# Design review: a nanobody against a Rhodobacterales SPOR domain-containing protein

Target, a SPOR domain-containing protein from Rhodobacterales: MKASLSAEDAAVTAAIDAVSRQLSAAVTREVPADTIPKGTRLVQLGAFDSPEIAREQWDKLNRRFAVYLGSKDRVVQKATSGGRVFYRLRAMGFEDIADARRFCSALVSEKADCIPVVTR

Starting nanobody (VHH): QVQLQESGGGSVQAGGSLTLSCAASGYPMSQWSFGWFRQAPGKENEGVAAISRKDDSTTYADSVKGRFTISRDNAKDTVYLRMNSLKPEDTAIYYCASGMESGLDSDLYDYWGQGTQVTVSS

A model of the two together, with the target as the first chain:
Amino acid sequence: MKASLSAEDAAVTAAIDAVSRQLSAAVTREVPADTIPKGTRLVQLGAFDSPEIAREQWDKLNRRFAVYLGSKDRVVQKATSGGRVFYRLRAMGFEDIADARRFCSALVSEKADCIPVVTR
Amino acid sequence: QVQLQESGGGSVQAGGSLTLSCAASGYPMSQWSFGWFRQAPGKENEGVAAISRKDDSTTYADSVKGRFTISRDNAKDTVYLRMNSLKPEDTAIYYCASGMESGLDSDLYDYWGQGTQVTVSS
Repeated sequence: MKASLSAEDAAVTAAIDAVSRQLSAAVTREVPADTIPKGTRLVQLGAFDSPEIAREQWDKLNRRFAVYLGSKDRVVQKATSGGRVFYRLRAMGFEDIADARRFCSALVSEKADCIPVVTR
Repeated sequence: QVQLQESGGGSVQAGGSLTLSCAASGYPMSQWSFGWFRQAPGKENEGVAAISRKDDSTTYADSVKGRFTISRDNAKDTVYLRMNSLKPEDTAIYYCASGMESGLDSDLYDYWGQGTQVTVSS
């Protein structure tokens, strides 16, 4: 196989690009935080000043980590500390703590924030 | 299993010193912010000190500034609270907590230890 681009190589590249765009445009399922049963294994990806910023960060992470994040549900959880309102960005869809840890290990190895959490 | 276990509590006379330890296990400690909290009998839980996972910056309650120091040793998976110039008012059960955010509000933290008693007699 040769390095120069052929019609077949260009077509494969375009197909890969098209699939990537479809994954980026896929409707993200968002689970309301108040419907999640206590004891559910999630991961936290960050905390932000507004729900819109949290969702923008999800889209950025999903483009970068589609293999890991593409099958997960987005959770945007409103929180208050010291009178200040902020929004936690979390992901749902883990079978157990080991699953959540493997997910976070992958993100952390690529310099993204992630910690496993359990809902209270 | 993510677990936190405090140790180093005990009884001491006013003016004395104690160092509390919090052993963290089940997840790499460098990924967590930590806080120390305390609860005296009949009182609400109070944040005492916190250390950020990102830059090790610290925050202290006004009541303990200059007397208490929070630190971490990631190689030993341990967080410390060095308490100097102890007062009877410092008598409480002390709890270690961890989470992604740092600060003195207990709602920031996802994991908690069982607590260790500190008693300061006059």

The site under review centred on target strands carrying Gln44 to Ala47, Thr80, Ser81, Phe86, Arg88, Arg90 and Ile115 to Val117. Helical residues Arg101, Cys104 and Val108 and loop residues Gly82, Ala112 to Cys114 and Arg120 completed it, giving a mix of nonpolar and charged surface.

All structures and binding outcomes here were computed, and none was measured. Numbering runs sequentially along each chain and follows no antibody scheme. Each edit was compared with the parent sequence, meaning the best design up to that round. The starting nanobody could not be placed on the target with confidence.

## 1. Y109I

Once Y109I was introduced into CDR3, the predicted interaction with the target weakened. The edit traded an aromatic ring and its hydroxyl for a smaller, branched hydrocarbon. Neither version had a reliable pose, so no contact could explain the loss. Tyr109 stayed.

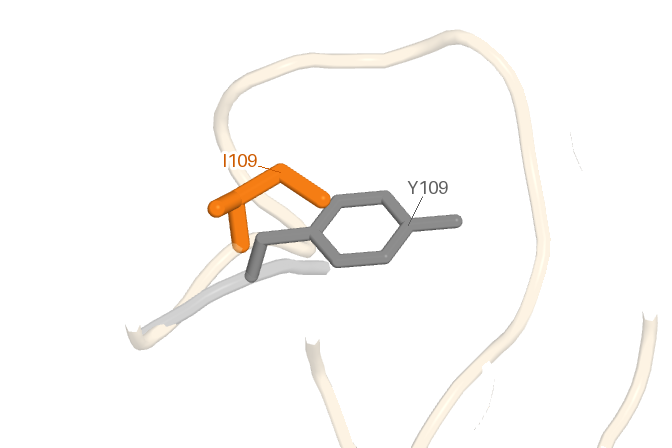
Y109I is shown with the old side chain gray and the new one orange; target residues, blue in these close-ups, are here too distant to be drawn. Only one of the repeated predictions is pictured each time, with dashes for its possible hydrogen bonds; some don't hold up in repeat predictions, and the text doesn't count them.

## 2. R53L

As I read the prediction, R53L was a loss for binding. Leucine removed a positive charge and several hydrogen-bond donors from CDR2. The nanobody's placement was uncertain before and after, leaving the cause open, and the edit was dropped.

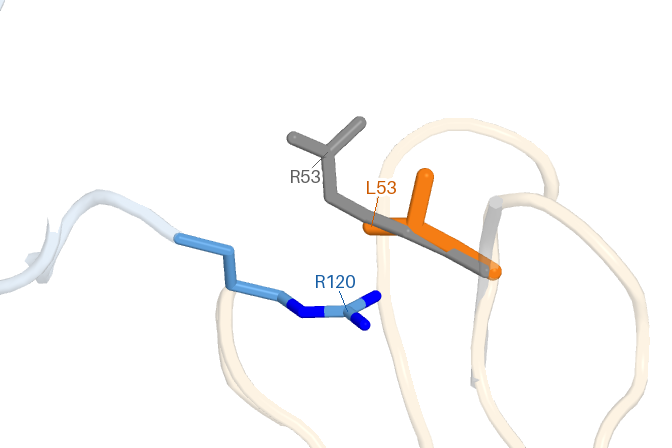
R53L is shown with target Arg120, the old binder laid onto the new pose.

## 3. G26P

When G26P was applied, computed binding went down. Proline restricts the backbone where glycine allows unusual freedom, which may not have suited the start of CDR1. No dependable complex was available to check that idea, and Gly26 remained.

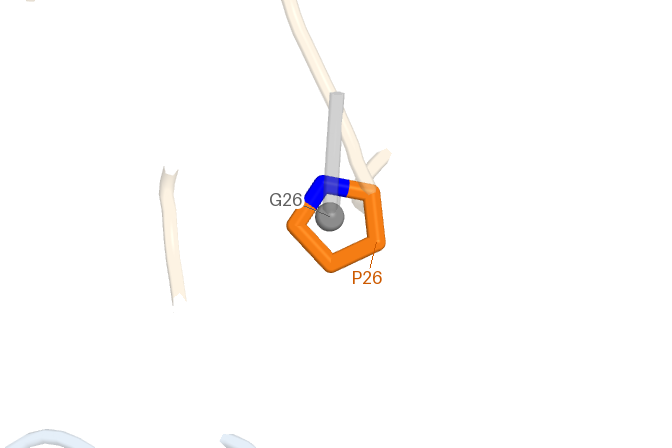
G26P is shown with the old binder laid onto the new pose and no target residue in range.

## 4. G26I

Applied to the parent sequence, G26I disfavored predicted binding and was set aside. The pose again stayed unresolved. With both proline and isoleucine faring worse, a need for glycine's small size or flexibility at this CDR1 position was plausible, though unproven.

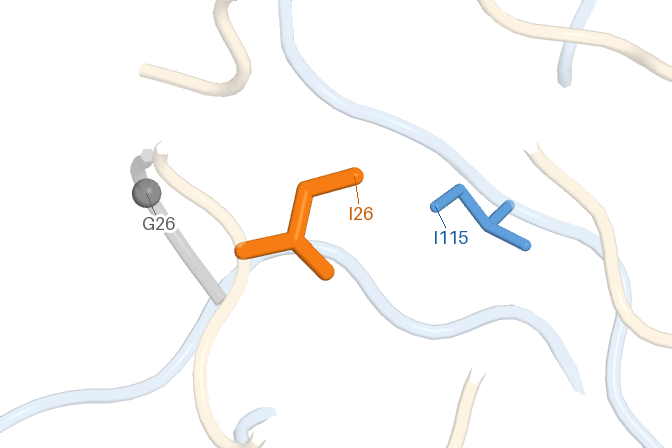
G26I is shown with target Ile115, the old binder laid onto the new pose.

## 5. D110A

With D110A in place, the modelled interaction weakened. Alanine stripped a carboxylate from CDR3, but neither design docked convincingly enough to show whether that group served the target or the loop itself. Asp110 was retained.

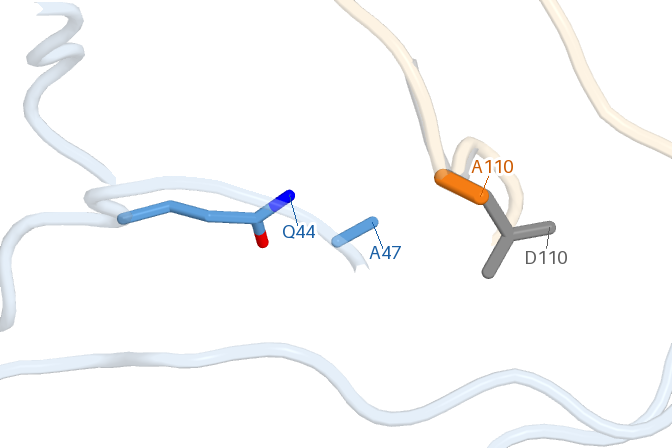
D110A is shown with target Gln44 and Ala47, the old binder laid onto the new pose.

## 6. D107R

In my reading, D107R was a loss for predicted binding. It reversed a CDR3 charge and lengthened the side chain. Neither residue could be assigned trustworthy target contacts, and the parent sequence stood.

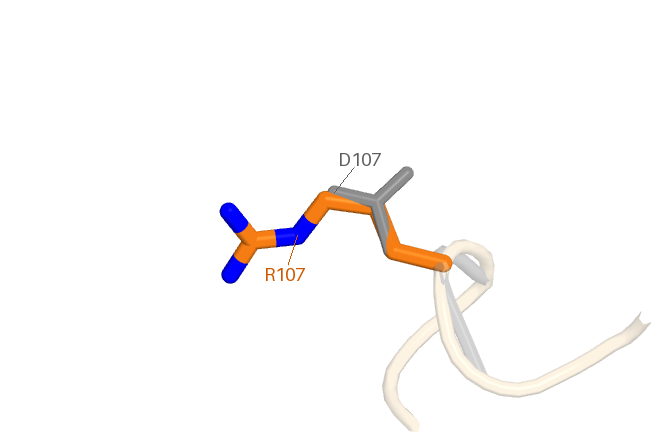
D107R is shown with the old binder laid onto the new pose and no target residue nearby.

## 7. Q31N

When Q31N was applied, expected binding stayed about flat. The edit kept the amide of this CDR1 residue but shortened its reach by one carbon. Gln31 had no reliable placement, while Asn31 only grazed target Val108 and Ile115. With no clear gain, the edit was not carried forward.

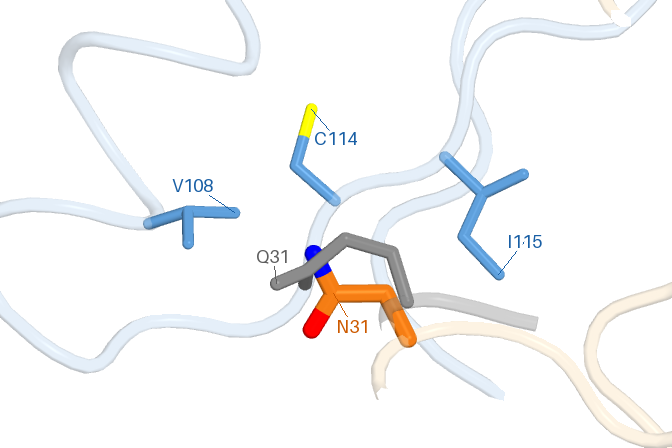
Q31N is shown with target Val108, Cys114 and Ile115.

## 8. R53E

Made on the parent sequence, R53E disfavored computed binding, and neither design settled into a credible pose. A neutral and an acidic replacement had now both done worse, suggesting that arginine's charge or reach was useful in CDR2. Arg53 was kept.

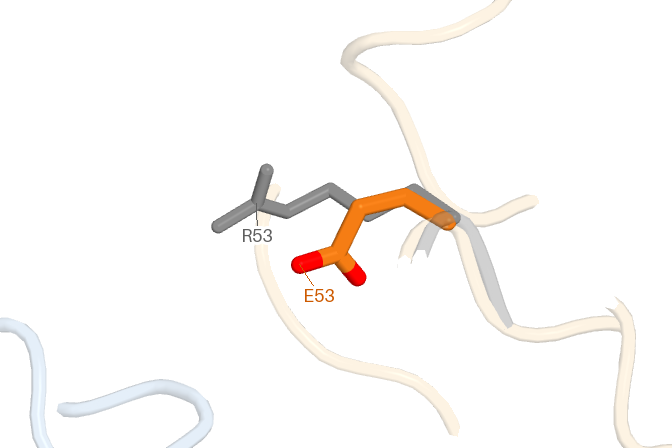
R53E is shown with the old binder laid onto the new pose and no target residue close enough to draw.

## 9. L108M

Once L108M was introduced, the predicted interaction weakened. Methionine kept this CDR3 position nonpolar but replaced a branched side chain with a longer, more flexible one. Shape may therefore have mattered, although both poses were too uncertain to say how. Leu108 stayed.

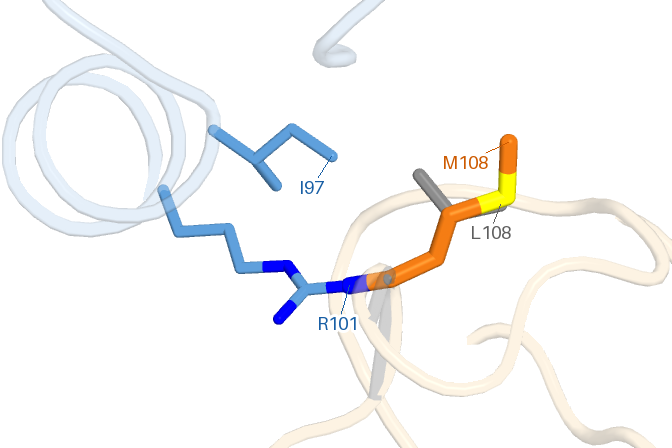
L108M is shown with target Ile97 and Arg101, the old binder laid onto the new pose.

## 10. M29F

The way I saw it, M29F was a large gain for predicted binding. The nanobody now took up a defined position on the target, yet Phe29 in CDR1 made no consistent target contact, so its contacts did not explain the gain.

This position often faces into the body of an antibody domain. A rigid aromatic ring may have braced CDR1 better than flexible methionine, helping its neighbours meet the target. M29F entered the parent sequence.

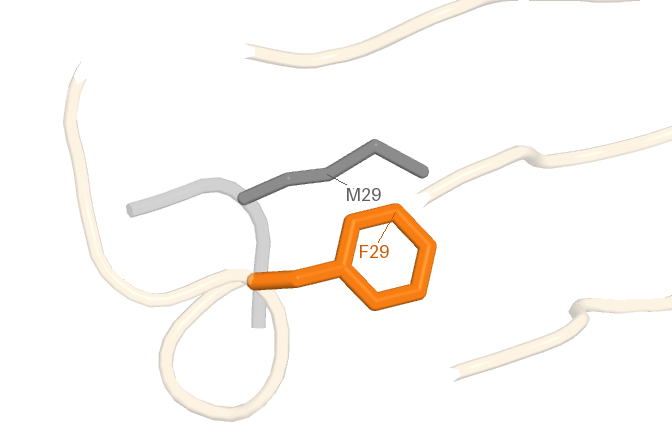
M29F is shown with no target residue near enough to be drawn.

## 11. D56G

When D56G was added to the M29F parent, computed binding went up. Neither Asp56 nor Gly56 in CDR2 held a lasting contact with the target, and elsewhere binder Tyr111 stopped packing against target Pro116.

Those changes did not account for the improvement. Glycine may have eased a turn in CDR2, or removing a negative charge may have helped. The parent sequence became M29F+D56G.

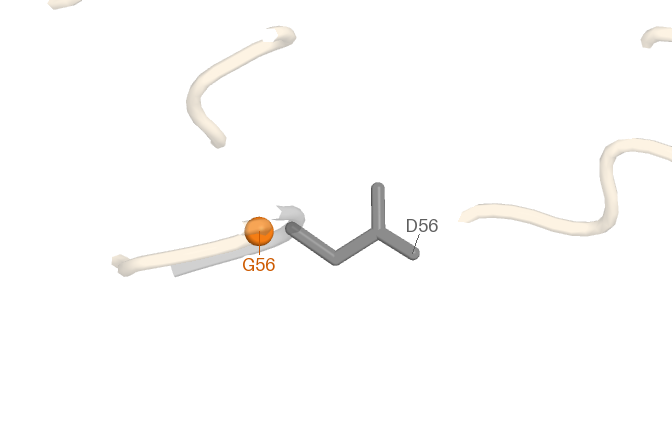
D56G is shown with no target residue in drawing range.

## 12. P28K

Applied to this parent sequence, P28K strongly disfavored predicted binding. Pro28 in CDR1 had only brushed target Val108, but with Lys28 the nanobody could no longer be placed reliably.

So slight a contact seemed unlikely to explain so large a loss. Proline may have held the loop in shape, or a long, charged lysine may have been poorly accommodated beside the nonpolar valine. Pro28 was kept.

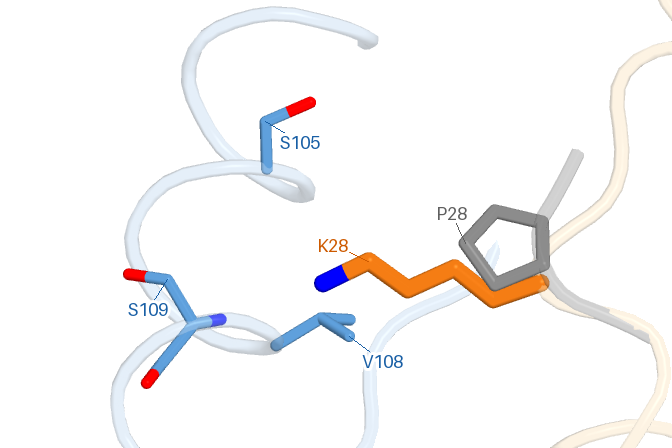
P28K is shown with target Ser105, Val108 and Ser109, the variant laid onto the earlier design's pose.

## 13. L108W

Once L108W was introduced, the modelled interaction weakened sharply. Binder Leu108 had rested against target Ser81 and Phe86, whereas the tryptophan variant had no dependable pose.

The bulky indole probably did not fit the space that leucine filled. Methionine had also done worse in round 9, albeit on a parent with no settled pose. Both results were consistent with a preference for leucine's compact, branched shape, and Leu108 remained.

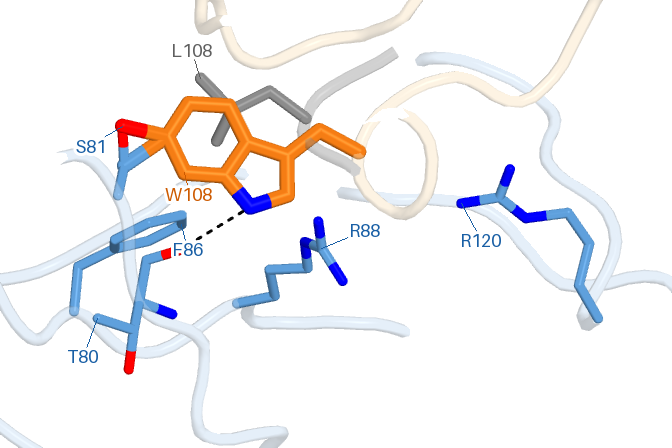
L108W is shown with target Thr80, Ser81, Phe86, Arg88 and Arg120.

## 14. W32L

To my eye, W32L was a gain for computed binding. Trp32 in CDR1 had packed against target Ile115, which Leu32 only skimmed. Binder Tyr27 also lost its packing against target Cys104, while framework Gln1 gained a hydrogen bond to target Arg101.

The smaller side chain may have let the nanobody settle differently against the helix, exchanging some nonpolar contact for a better overall fit. The new hydrogen bond's share of the gain could not be separated out. W32L was carried forward.

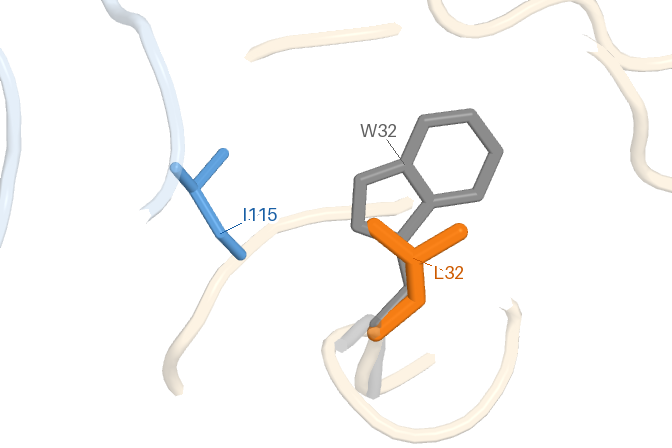
W32L is shown with target Ile115.

## 15. Q31N

When Q31N was applied to the M29F+W32L+D56G parent, predicted binding fell steeply. Binder Gln31 had lain against target Val108 and formed hydrogen bonds to target Asp113 and the backbone of Cys114. Asn31 lost both bonds and kept only a glancing contact with Val108.

The bond from binder Gln1 to target Arg101 also disappeared. Binder Tyr27 and Leu32 gained packing against target Cys104 and Ile115, respectively, but this did not compensate.

Asparagine was probably too short to deliver its amide to the same partners. The edit had been roughly neutral in round 7, plausibly because that parent had no established interface to lose. Gln31 stayed.

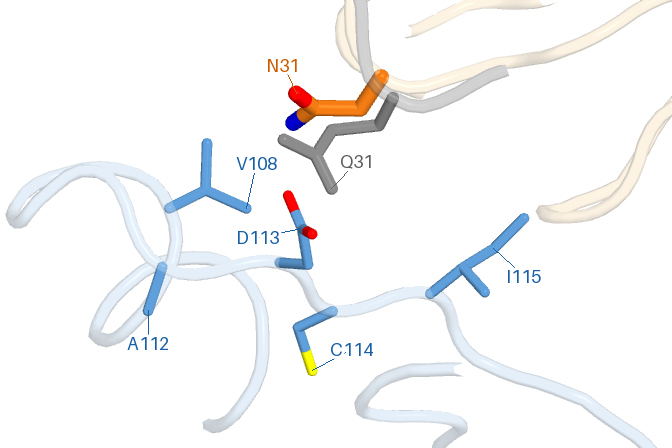
Q31N is shown with target Val108, Ala112, Asp113, Cys114 and Ile115.

## The resulting design

The best design was M29F+W32L+D56G, from round 14. Its predicted binding was far better than that of the start, and its interface was modelled with confidence.

Final sequence: QVQLQESGGGSVQAGGSLTLSCAASGYPFSQLSFGWFRQAPGKENEGVAAISRKDGSTTYADSVKGRFTISRDNAKDTVYLRMNSLKPEDTAIYYCASGMESGLDSDLYDYWGQGTQVTVSS

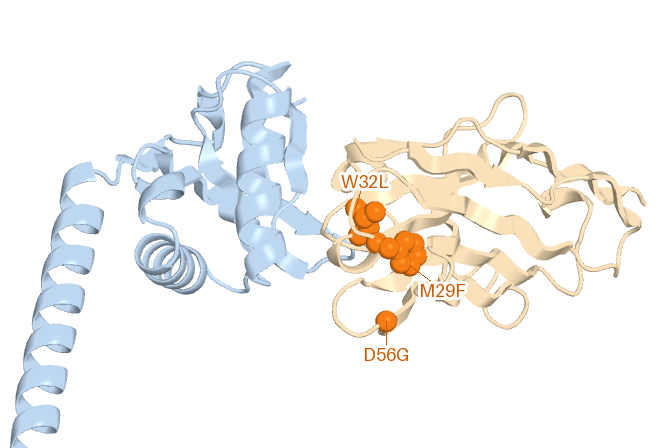
The whole final complex is shown with the target pale blue, the binder pale orange and the side chains changed by M29F+W32L+D56G as orange spheres.

## What this target wants from a binder

The predictions favored a CDR3 that covered the target's strands with both nonpolar and polar groups. Binder Met100 lay across target Gln44 to Gly46 and Asp113 to Ile115, a role suited to a long, flexible, nonpolar side chain. Binder Glu101 formed a salt bridge with target Arg88 and a hydrogen bond with Gln44, while packing against Ala47 and Phe86. Neither position was edited, so their importance was inferred from contacts alone.

Further along CDR3, binder Leu108 fitted against target Ser81 and Phe86, binder Asp105 hydrogen-bonded to Ser81, and binder Asp110 met target Val117. The backbones of binder Asp107 and Tyr109 bonded to target Arg120, and binder Tyr111 bonded to the backbone of target Pro116.

In CDR1, the predictions favored an amide with glutamine's reach at position 31, facing target Asp113 and Cys114. Binder Tyr27 added packing against target Ile115 and Pro116 and a hydrogen bond to the Cys114 backbone. From CDR2, positively charged Arg53 formed a salt bridge with target Asp113, and framework Gln1 reached target Arg101.

The favorable edits lay at positions with little or no target contact in the resulting designs: phenylalanine at 29, leucine at 32 and glycine at 56. The predictions argued most strongly against lysine at 28, tryptophan at 108 and shortening Gln31 once the interface had formed. On the less certain evidence of unresolved poses, they also favored leaving binder Gly26, Arg53, Asp107, Tyr109 and Asp110 in place.